Interviewer: The target is a LysR family transcriptional regulator from Thermofilum pendens: MSSGSGGGIPHAVKVKFKVWLEGENGALLGEGGVELLRAIQETGSLKEAAKRLNYSYSFAWRYLRKLENRLGFRLVRTLRGGKVGGAAELTDEALRLLEIYTLAEETVRRVVERINLAVAENSL

The starting binder is a nanobody, numbered sequentially along its chain: QVQLQESGGGLVQAGGSLRLSCVASGRISSGTIMVWFRQAPGKERKFVAAIGKFTEFDAESVKGRFTISRDNAKNTVHLQMNSLKPEDTAVYYCHSYNILTRKDYWGKGTQVTVSS

Backbone model:
Amino acid sequence: MSSGSGGGIPHAVKVKFKVWLEGENGALLGEGGVELLRAIQETGSLKEAAKRLNYSYSFAWRYLRKLENRLGFRLVRTLRGGKVGGAAELTDEALRLLEIYTLAEETVRRVVERINLAVAENSL
Amino acid sequence: QVQLQESGGGLVQAGGSLRLSCVASGRISSGTIMVWFRQAPGKERKFVAAIGKFTEFDAESVKGRFTISRDNAKNTVHLQMNSLKPEDTAVYYCHSYNILTRKDYWGKGTQVTVSS
Repeated sequence: MSSGSGGGIPHAVKVKFKVWLEGENGALLGEGGVELLRAIQETGSLKEAAKRLNYSYSFAWRYLRKLENRLGFRLVRTLRGGKVGGAAELTDEALRLLEIYTLAEETVRRVVERINLAVAENSL
Repeated sequence: QVQLQESGGGLVQAGGSLRLSCVASGRISSGTIMVWFRQAPGKERKFVAAIGKFTEFDAESVKGRFTISRDNAKNTVHLQMNSLKPEDTAVYYCHSYNILTRKDYWGKGTQVTVSS
């Protein structure tokens, strides 16, 4: 970060960030996938989660299947007694990925918030 | 909704041990990560250790000396601090974060002072 003597950065500049989990062959799980997994757990339904995120059910299902194939394990399972495409919950593996992602995201957010406070103060 | 209460802080000689506890007043859901932070005088809060249902992490500065654990039946997380050093002197804060709702809560902190 520069001192206030350099100039050239608009006083309205803010630092932004993105987080994703990456495997040996590239990106595995980013914000979009995390939002879908959270919505599934909140609603108990892949169909309702997809609707909430403005996805078609078929797109959401194919997205999850592709992600599961890359990971090598299931992220979502159908609950006993639920209709096809209805009741669903996250697997323990999905919850573990959400724990990792969430801790990383909050850690980075905290640092970025401190940076943005410093940027705002130095723009005076 | 959730209130966090730390306990177990105090004054201890270098080389000694303390066990911190953090009790949550509300139900801790399965999606909750519990975190210990510490803040030395004049410094920023720093991560110490975190524990979720499936994951556990600690900072390099405390590795091998501090152990985080949780007792879900009692809505409690612990930080066992061994081989304490004067550099560990800080206010220790309990923090919770829910991986599904993204809501977070902070405790008021407990003072740990390590004398030489």

Designer: All structures and outcomes here come from computation, not experiment.

Interviewer: Can L100->D, in the binder's CDR3, be regarded as beneficial?

Designer: No, it is predicted to be highly detrimental. The leucine lies against the target's R38 and Q41, and with aspartate the model finds no reliable binding arrangement. Even with an arginine nearby, a short, charged side chain seems a poor substitute for nonpolar surface.

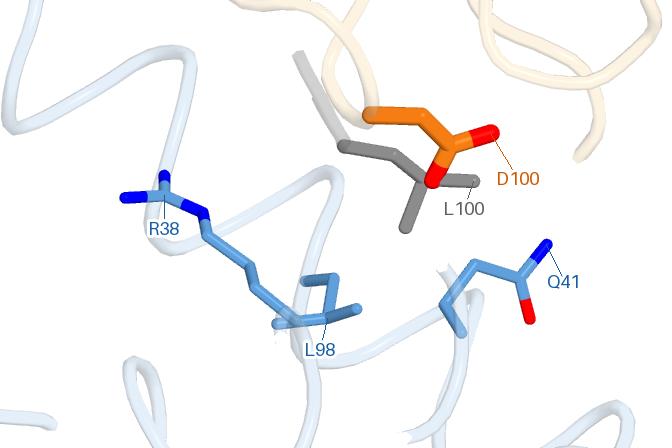
L100->D near the target's R38, Q41 and L98, with the old side chain gray, the new one orange and target residues blue. Dashes in these pictures mark polar contacts in a single prediction; the text goes by what most predictions agree on, which may be fewer bonds.

Interviewer: Does the CDR2 variant F54->S bind more tightly than the parent sequence?

Designer: No, far less tightly, by prediction. The ring rests on the target's D92, L95, R96 and E99, while its backbone hydrogen-bonds to E99. With serine, the docking becomes uncertain, probably because so small a side chain cannot cover that stretch of helix.

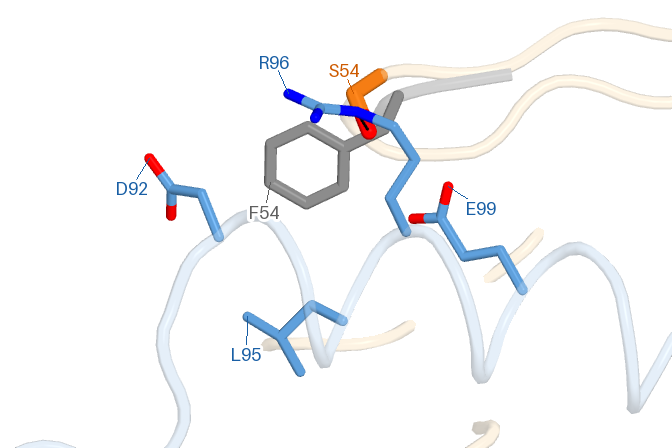
F54->S beside the target's D92, L95, R96 and E99.

Interviewer: How does S30->G, in CDR1, compare with the parent sequence?

Designer: It matches it closely in predicted affinity. Serine only grazes the target's E99, and glycine makes no lasting contact, so there is apparently little to lose. The parent sequence stands.

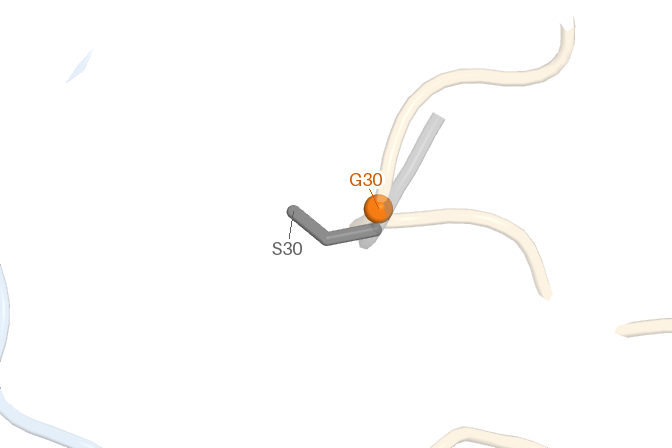
S30->G, with no target residue near enough to show.

Interviewer: Is the F54->I variant a stronger or weaker binder?

Designer: Weaker, in the model. Isoleucine touches the same four target residues and keeps the backbone bond to E99. New contacts even appear elsewhere, such as the binder's W106 against the target's R110, so contacts alone don't explain the decline. A flat ring may simply fit better than a branched chain.

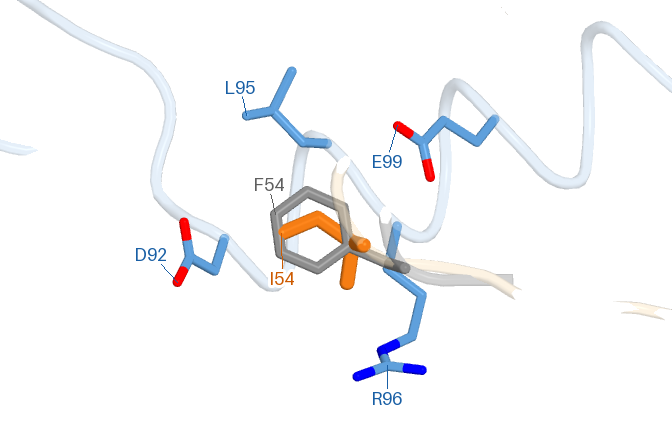
F54->I against the target's D92, L95, R96 and E99.

Interviewer: Should I expect G31->Y, in CDR1, to boost binding?

Designer: Yes, a boost is predicted, and this becomes the parent sequence. Glycine has no consistent contact, whereas tyrosine leans on the target's Q41 and L95 and hydrogen-bonds to Q41. A ring with a polar tip plausibly suits that mixed patch. Elsewhere, the binder's R102 gains salt bridges to the target's E105 and E106, though it also nears the like-charged R109.

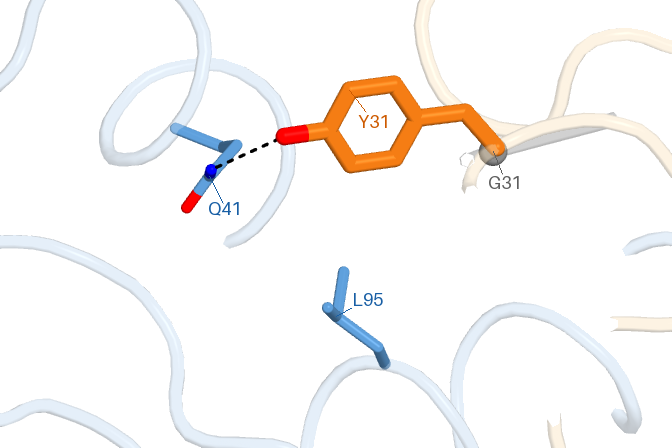
G31->Y beside the target's Q41 and L95.

Interviewer: Tell me plainly whether G52->R, in CDR2, helps or harms.

Designer: It harms predicted binding severely. Glycine just brushes the target's E99, and the arginine variant yields no dependable complex. Opposite charges might seem attractive, but the binder's next three residues all hydrogen-bond to E99, and a long side chain probably crowds that arrangement.

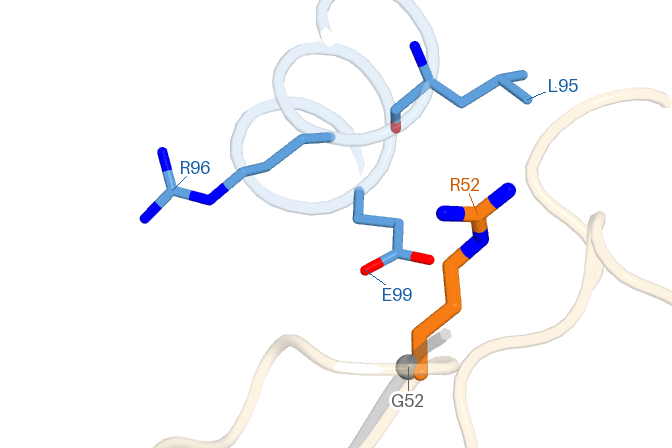
G52->R laid onto the parent sequence's pose, near the target's L95, R96 and E99.

Interviewer: Would you regard Y97->F, in CDR3, as beneficial?

Designer: No, it is predicted to be inconsequential, so tyrosine stays. In the current parent sequence it rests on the target's E106 without a hydrogen bond. Phenylalanine touches both E106 and T102, and the hydroxyl appears dispensable.

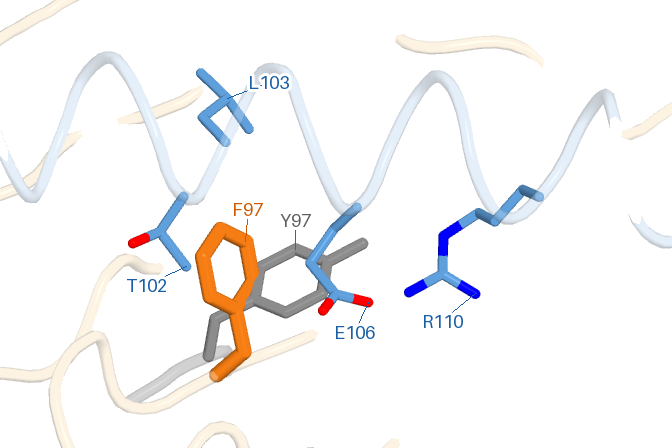
Y97->F among the target's T102, L103, E106 and R110.

Interviewer: Does R102->Q, also in CDR3, make the binder hold more tightly?

Designer: No, just as tightly in the model, and the swap is not kept. Arginine forms salt bridges with the target's E105 and E106 but sits near the positive R38 and R109. Glutamine stays against R38 and hydrogen-bonds to it. The lost attraction and the relieved repulsion may roughly cancel.

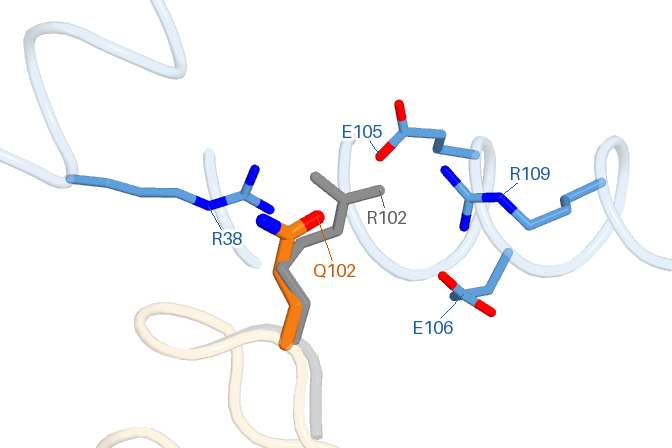
R102->Q among the target's R38, E105, E106 and R109.

Interviewer: How does Y31->V compare in affinity?

Designer: It is predicted to fall short of the parent sequence. Valine gives up both the packing and the hydrogen bond with the target's Q41, and scarcely reaches L95. Like glycine, it seems too short to span the gap that tyrosine fills.

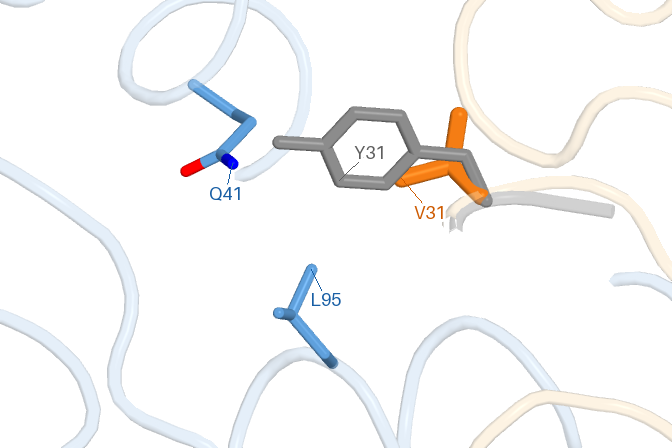
Y31->V beside the target's Q41 and L95.

Interviewer: Does Y97->H give a stronger or weaker binder?

Designer: Neither, the prediction is about on par, so the parent sequence is unchanged. Histidine keeps tyrosine's contact with the target's E106 and adds T102, while the binder's R102 loses its salt bridge to E106. Which ring sits here seems to matter little.

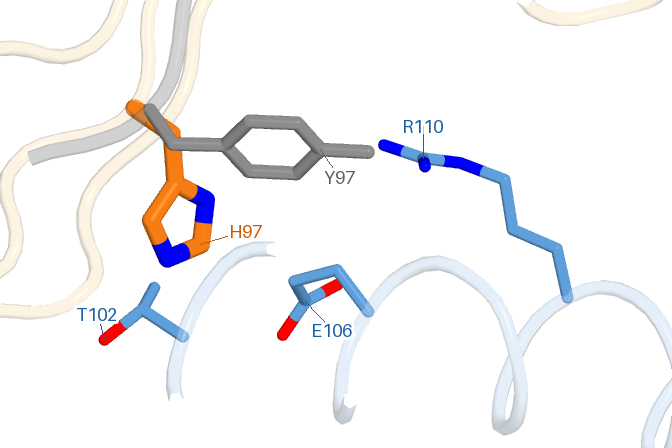
Y97->H near the target's T102, E106 and R110.

Interviewer: Should I expect a boost from L100->I?

Designer: Yes, the model favors it, and it joins Y31 in the parent sequence. Leucine by now touches the target's R38, Q41 and E42, and isoleucine keeps only the last two. However, the binder's I99 gains contact with the target's L98, and its I33 with T102. Branching closer to the backbone may settle the loop so that nearby residues fit better.

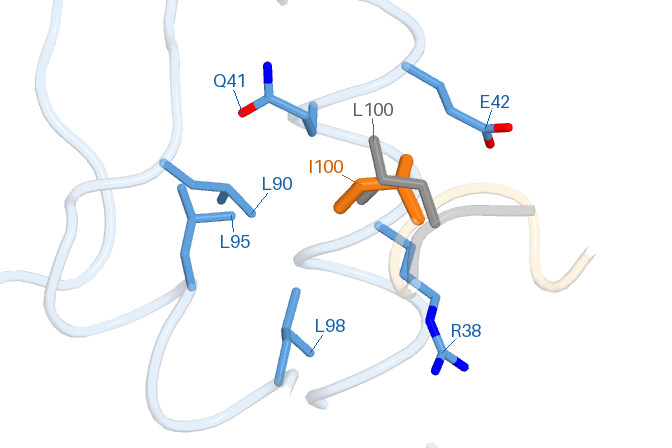
L100->I among the target's R38, Q41, E42, L90, L95 and L98.

Interviewer: Plainly, does Y97->A help or harm?

Designer: It helps predicted binding and is carried forward. In this parent sequence, tyrosine lies against the target's T102 and E106 and hydrogen-bonds to E106, while alanine hardly meets either. Yet the binder's I33 and V35 now reach the target's L103, and its F37 reaches T107, although its E44 loses a salt bridge to R114. Removing the ring may let the surrounding surface sit closer, which exchanging one ring for another would not do.

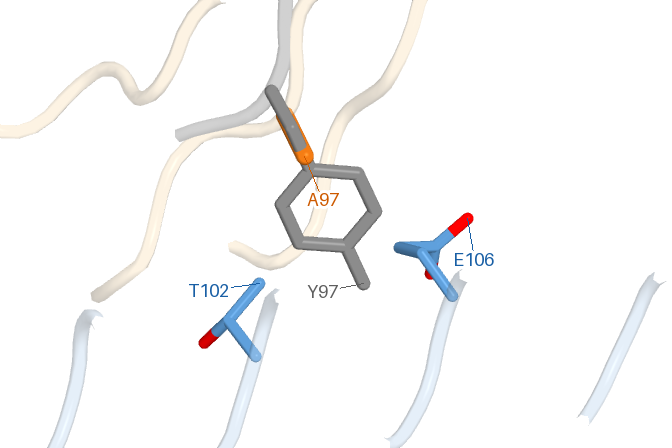
Y97->A opposite the target's T102 and E106.

Interviewer: Can F54->A be counted as beneficial?

Designer: No, the predicted effect is strongly detrimental. Alanine keeps the backbone bond to the target's E99, but of the ring's four packing partners only R96 remains. The newly gained contacts of the binder's I33 and F37 also disappear. Alongside serine and isoleucine, this suggests that bulk matters here and an aromatic shape is best.

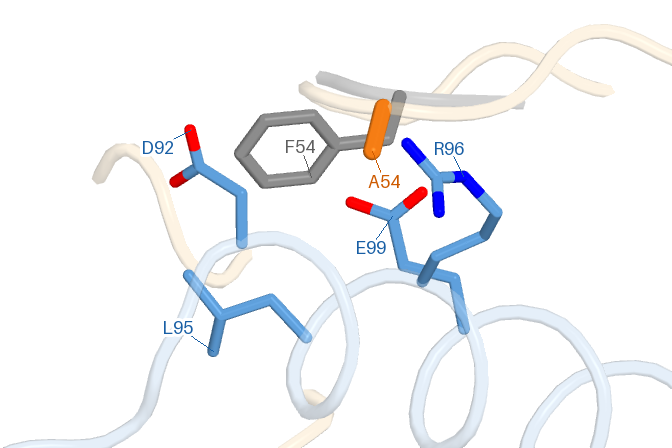
F54->A beside the target's D92, L95, R96 and E99.

Interviewer: Does the CDR3 variant T101->N bind more tightly?

Designer: No, its computed affinity is about the same, and threonine stays. Both small polar side chains only skim the target's E42, so this position probably contributes little.

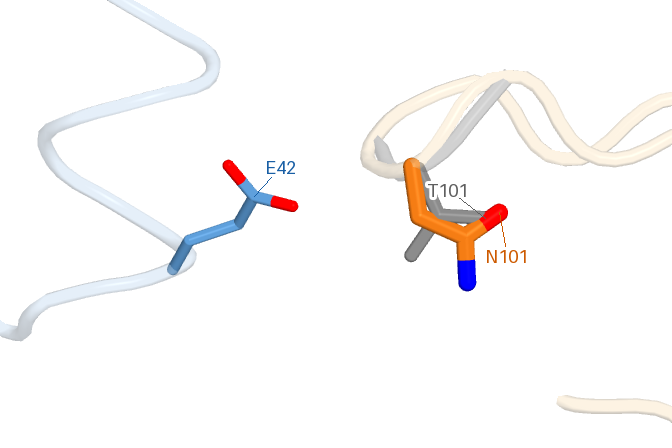
T101->N near the target's E42.

Interviewer: How does E56->I, in CDR2, measure up against the parent sequence?

Designer: The two are closely matched in the prediction, so nothing is carried forward. Neither glutamate nor isoleucine keeps in contact with the target, which likely explains why trading a charge for a hydrophobic group goes unnoticed.

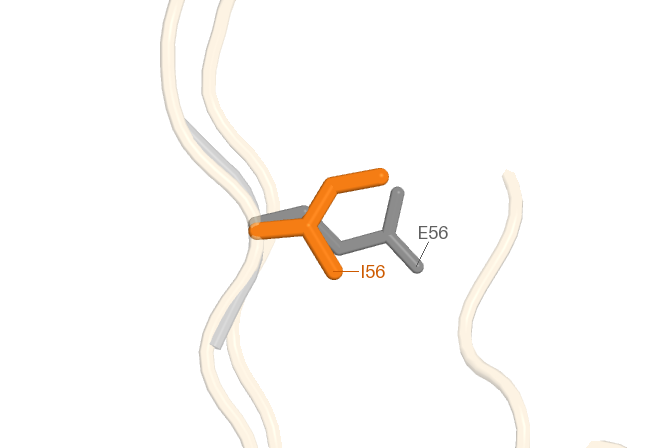
E56->I, with no target residue within drawing range.

Interviewer: Is the CDR1 variant I33->L stronger or weaker?

Designer: Neither, it is modelled as about equal, and isoleucine remains. Leucine holds on to the target's T102 and L103 but lets go of E99, and the binder's F37 parts from T107. Either hydrophobic shape seems adequate here.

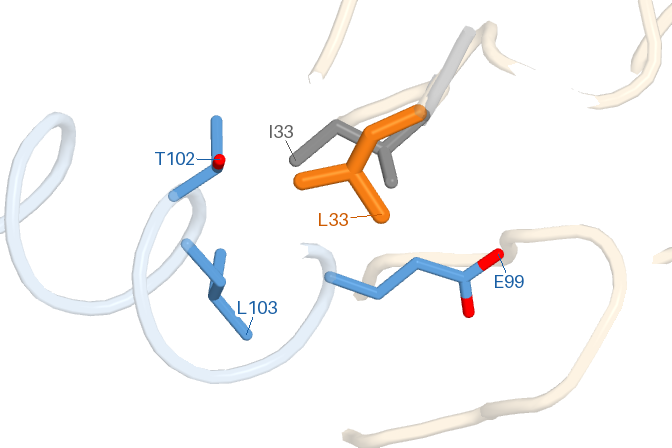
I33->L against the target's E99, T102 and L103.

Interviewer: Should I expect I100->H to improve binding?

Designer: No, expect a decline, going by the model. Isoleucine touches the target's Q41 and E42, but histidine touches only Q41, and the binder's neighboring I99 loses the target's L95. Taken with aspartate and leucine, this suggests a preference for an aliphatic side chain, despite the polar partners.

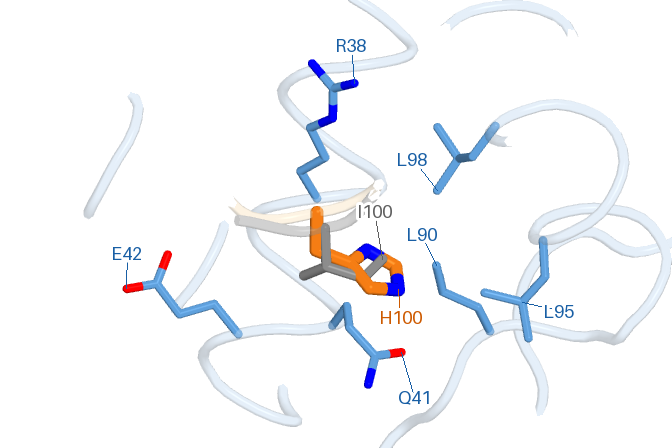
I100->H among the target's R38, Q41, E42, L90, L95 and L98.

Interviewer: Tell me whether I99->K, in CDR3, helps or harms.

Designer: It harms predicted binding. Isoleucine nestles among the target's L95, L98, E99 and T102, with a backbone hydrogen bond to R38. Lysine keeps all that, adding a salt bridge to E99 and a hydrogen bond to the backbone of L95. But the binder's I33, F37 and G42 lose contacts with the target's L103, T107 and R114, respectively. The new bonds may not repay the cost of putting a polar group in a partly greasy site.

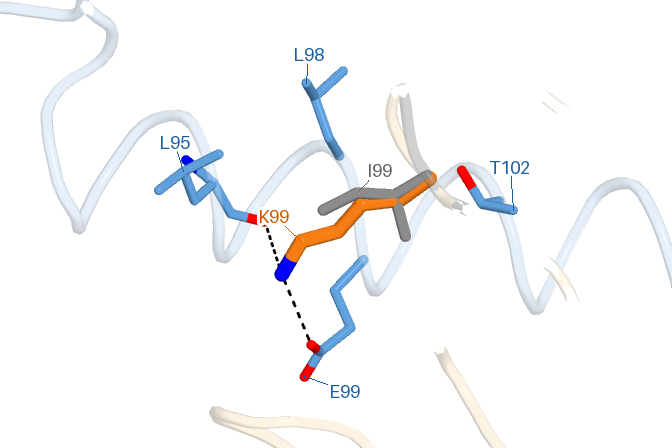
I99->K among the target's L95, L98, E99 and T102.

Interviewer: Can I99->Q be regarded as beneficial?

Designer: No, it is predicted to be very detrimental. Glutamine keeps the backbone bond to the target's R38 and bonds to the backbone of E99, but loses L95. The binder's F37 and R45 also lose the target's T107 and R110, respectively. Again, polarity seems unwelcome, and lysine's longer carbon chain and salt bridge may explain its smaller setback.

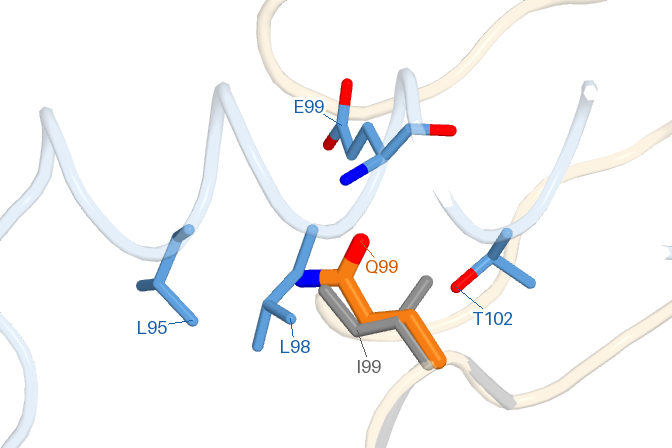
I99->Q among the target's L95, L98, E99 and T102.

Interviewer: Which design comes out best overall?

Designer: The one carrying G31->Y + Y97->A + L100->I. It is predicted to bind far better than the start, with a confidently modelled interface: QVQLQESGGGLVQAGGSLRLSCVASGRISSYTIMVWFRQAPGKERKFVAAIGKFTEFDAESVKGRFTISRDNAKNTVHLQMNSLKPEDTAVYYCHSANIITRKDYWGKGTQVTVSS

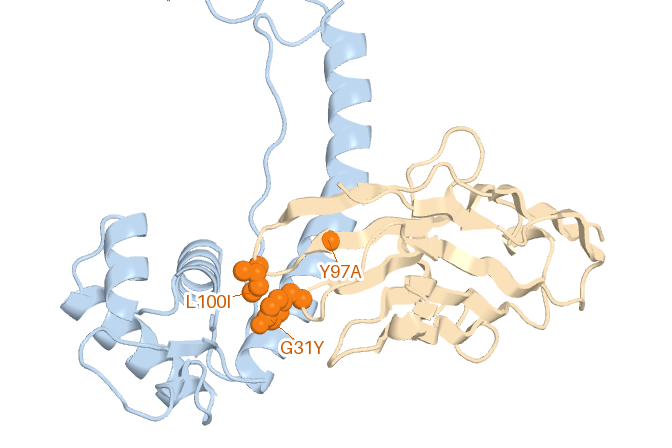
The whole final complex, with the target pale blue, the binder pale orange and the side chains that differ from the start as orange spheres.

Interviewer: What does this target want from a binder?

Designer: The predictions favor close packing along the target's helix from D92 to R114, extending to R38, Q41 and E42. On the binder, they favor an aromatic ring at 54, isoleucine at 99 and 100, and a tyrosine at 31 that reaches the target's Q41. They also favor glycine at 52, beside the CDR2 hydrogen bonds to the target's E99, a hydrophobic residue at 33, and a small alanine at 97, which appears to let the binder close in on the target's L103 and T107.

The binder's positions 30, 56, 101 and 102 tolerate the swaps tried, without gain. The predictions argue against shrinking 31 or 54, crowding 52, or placing polar or charged side chains at 99 or 100, even where they add a hydrogen bond or salt bridge.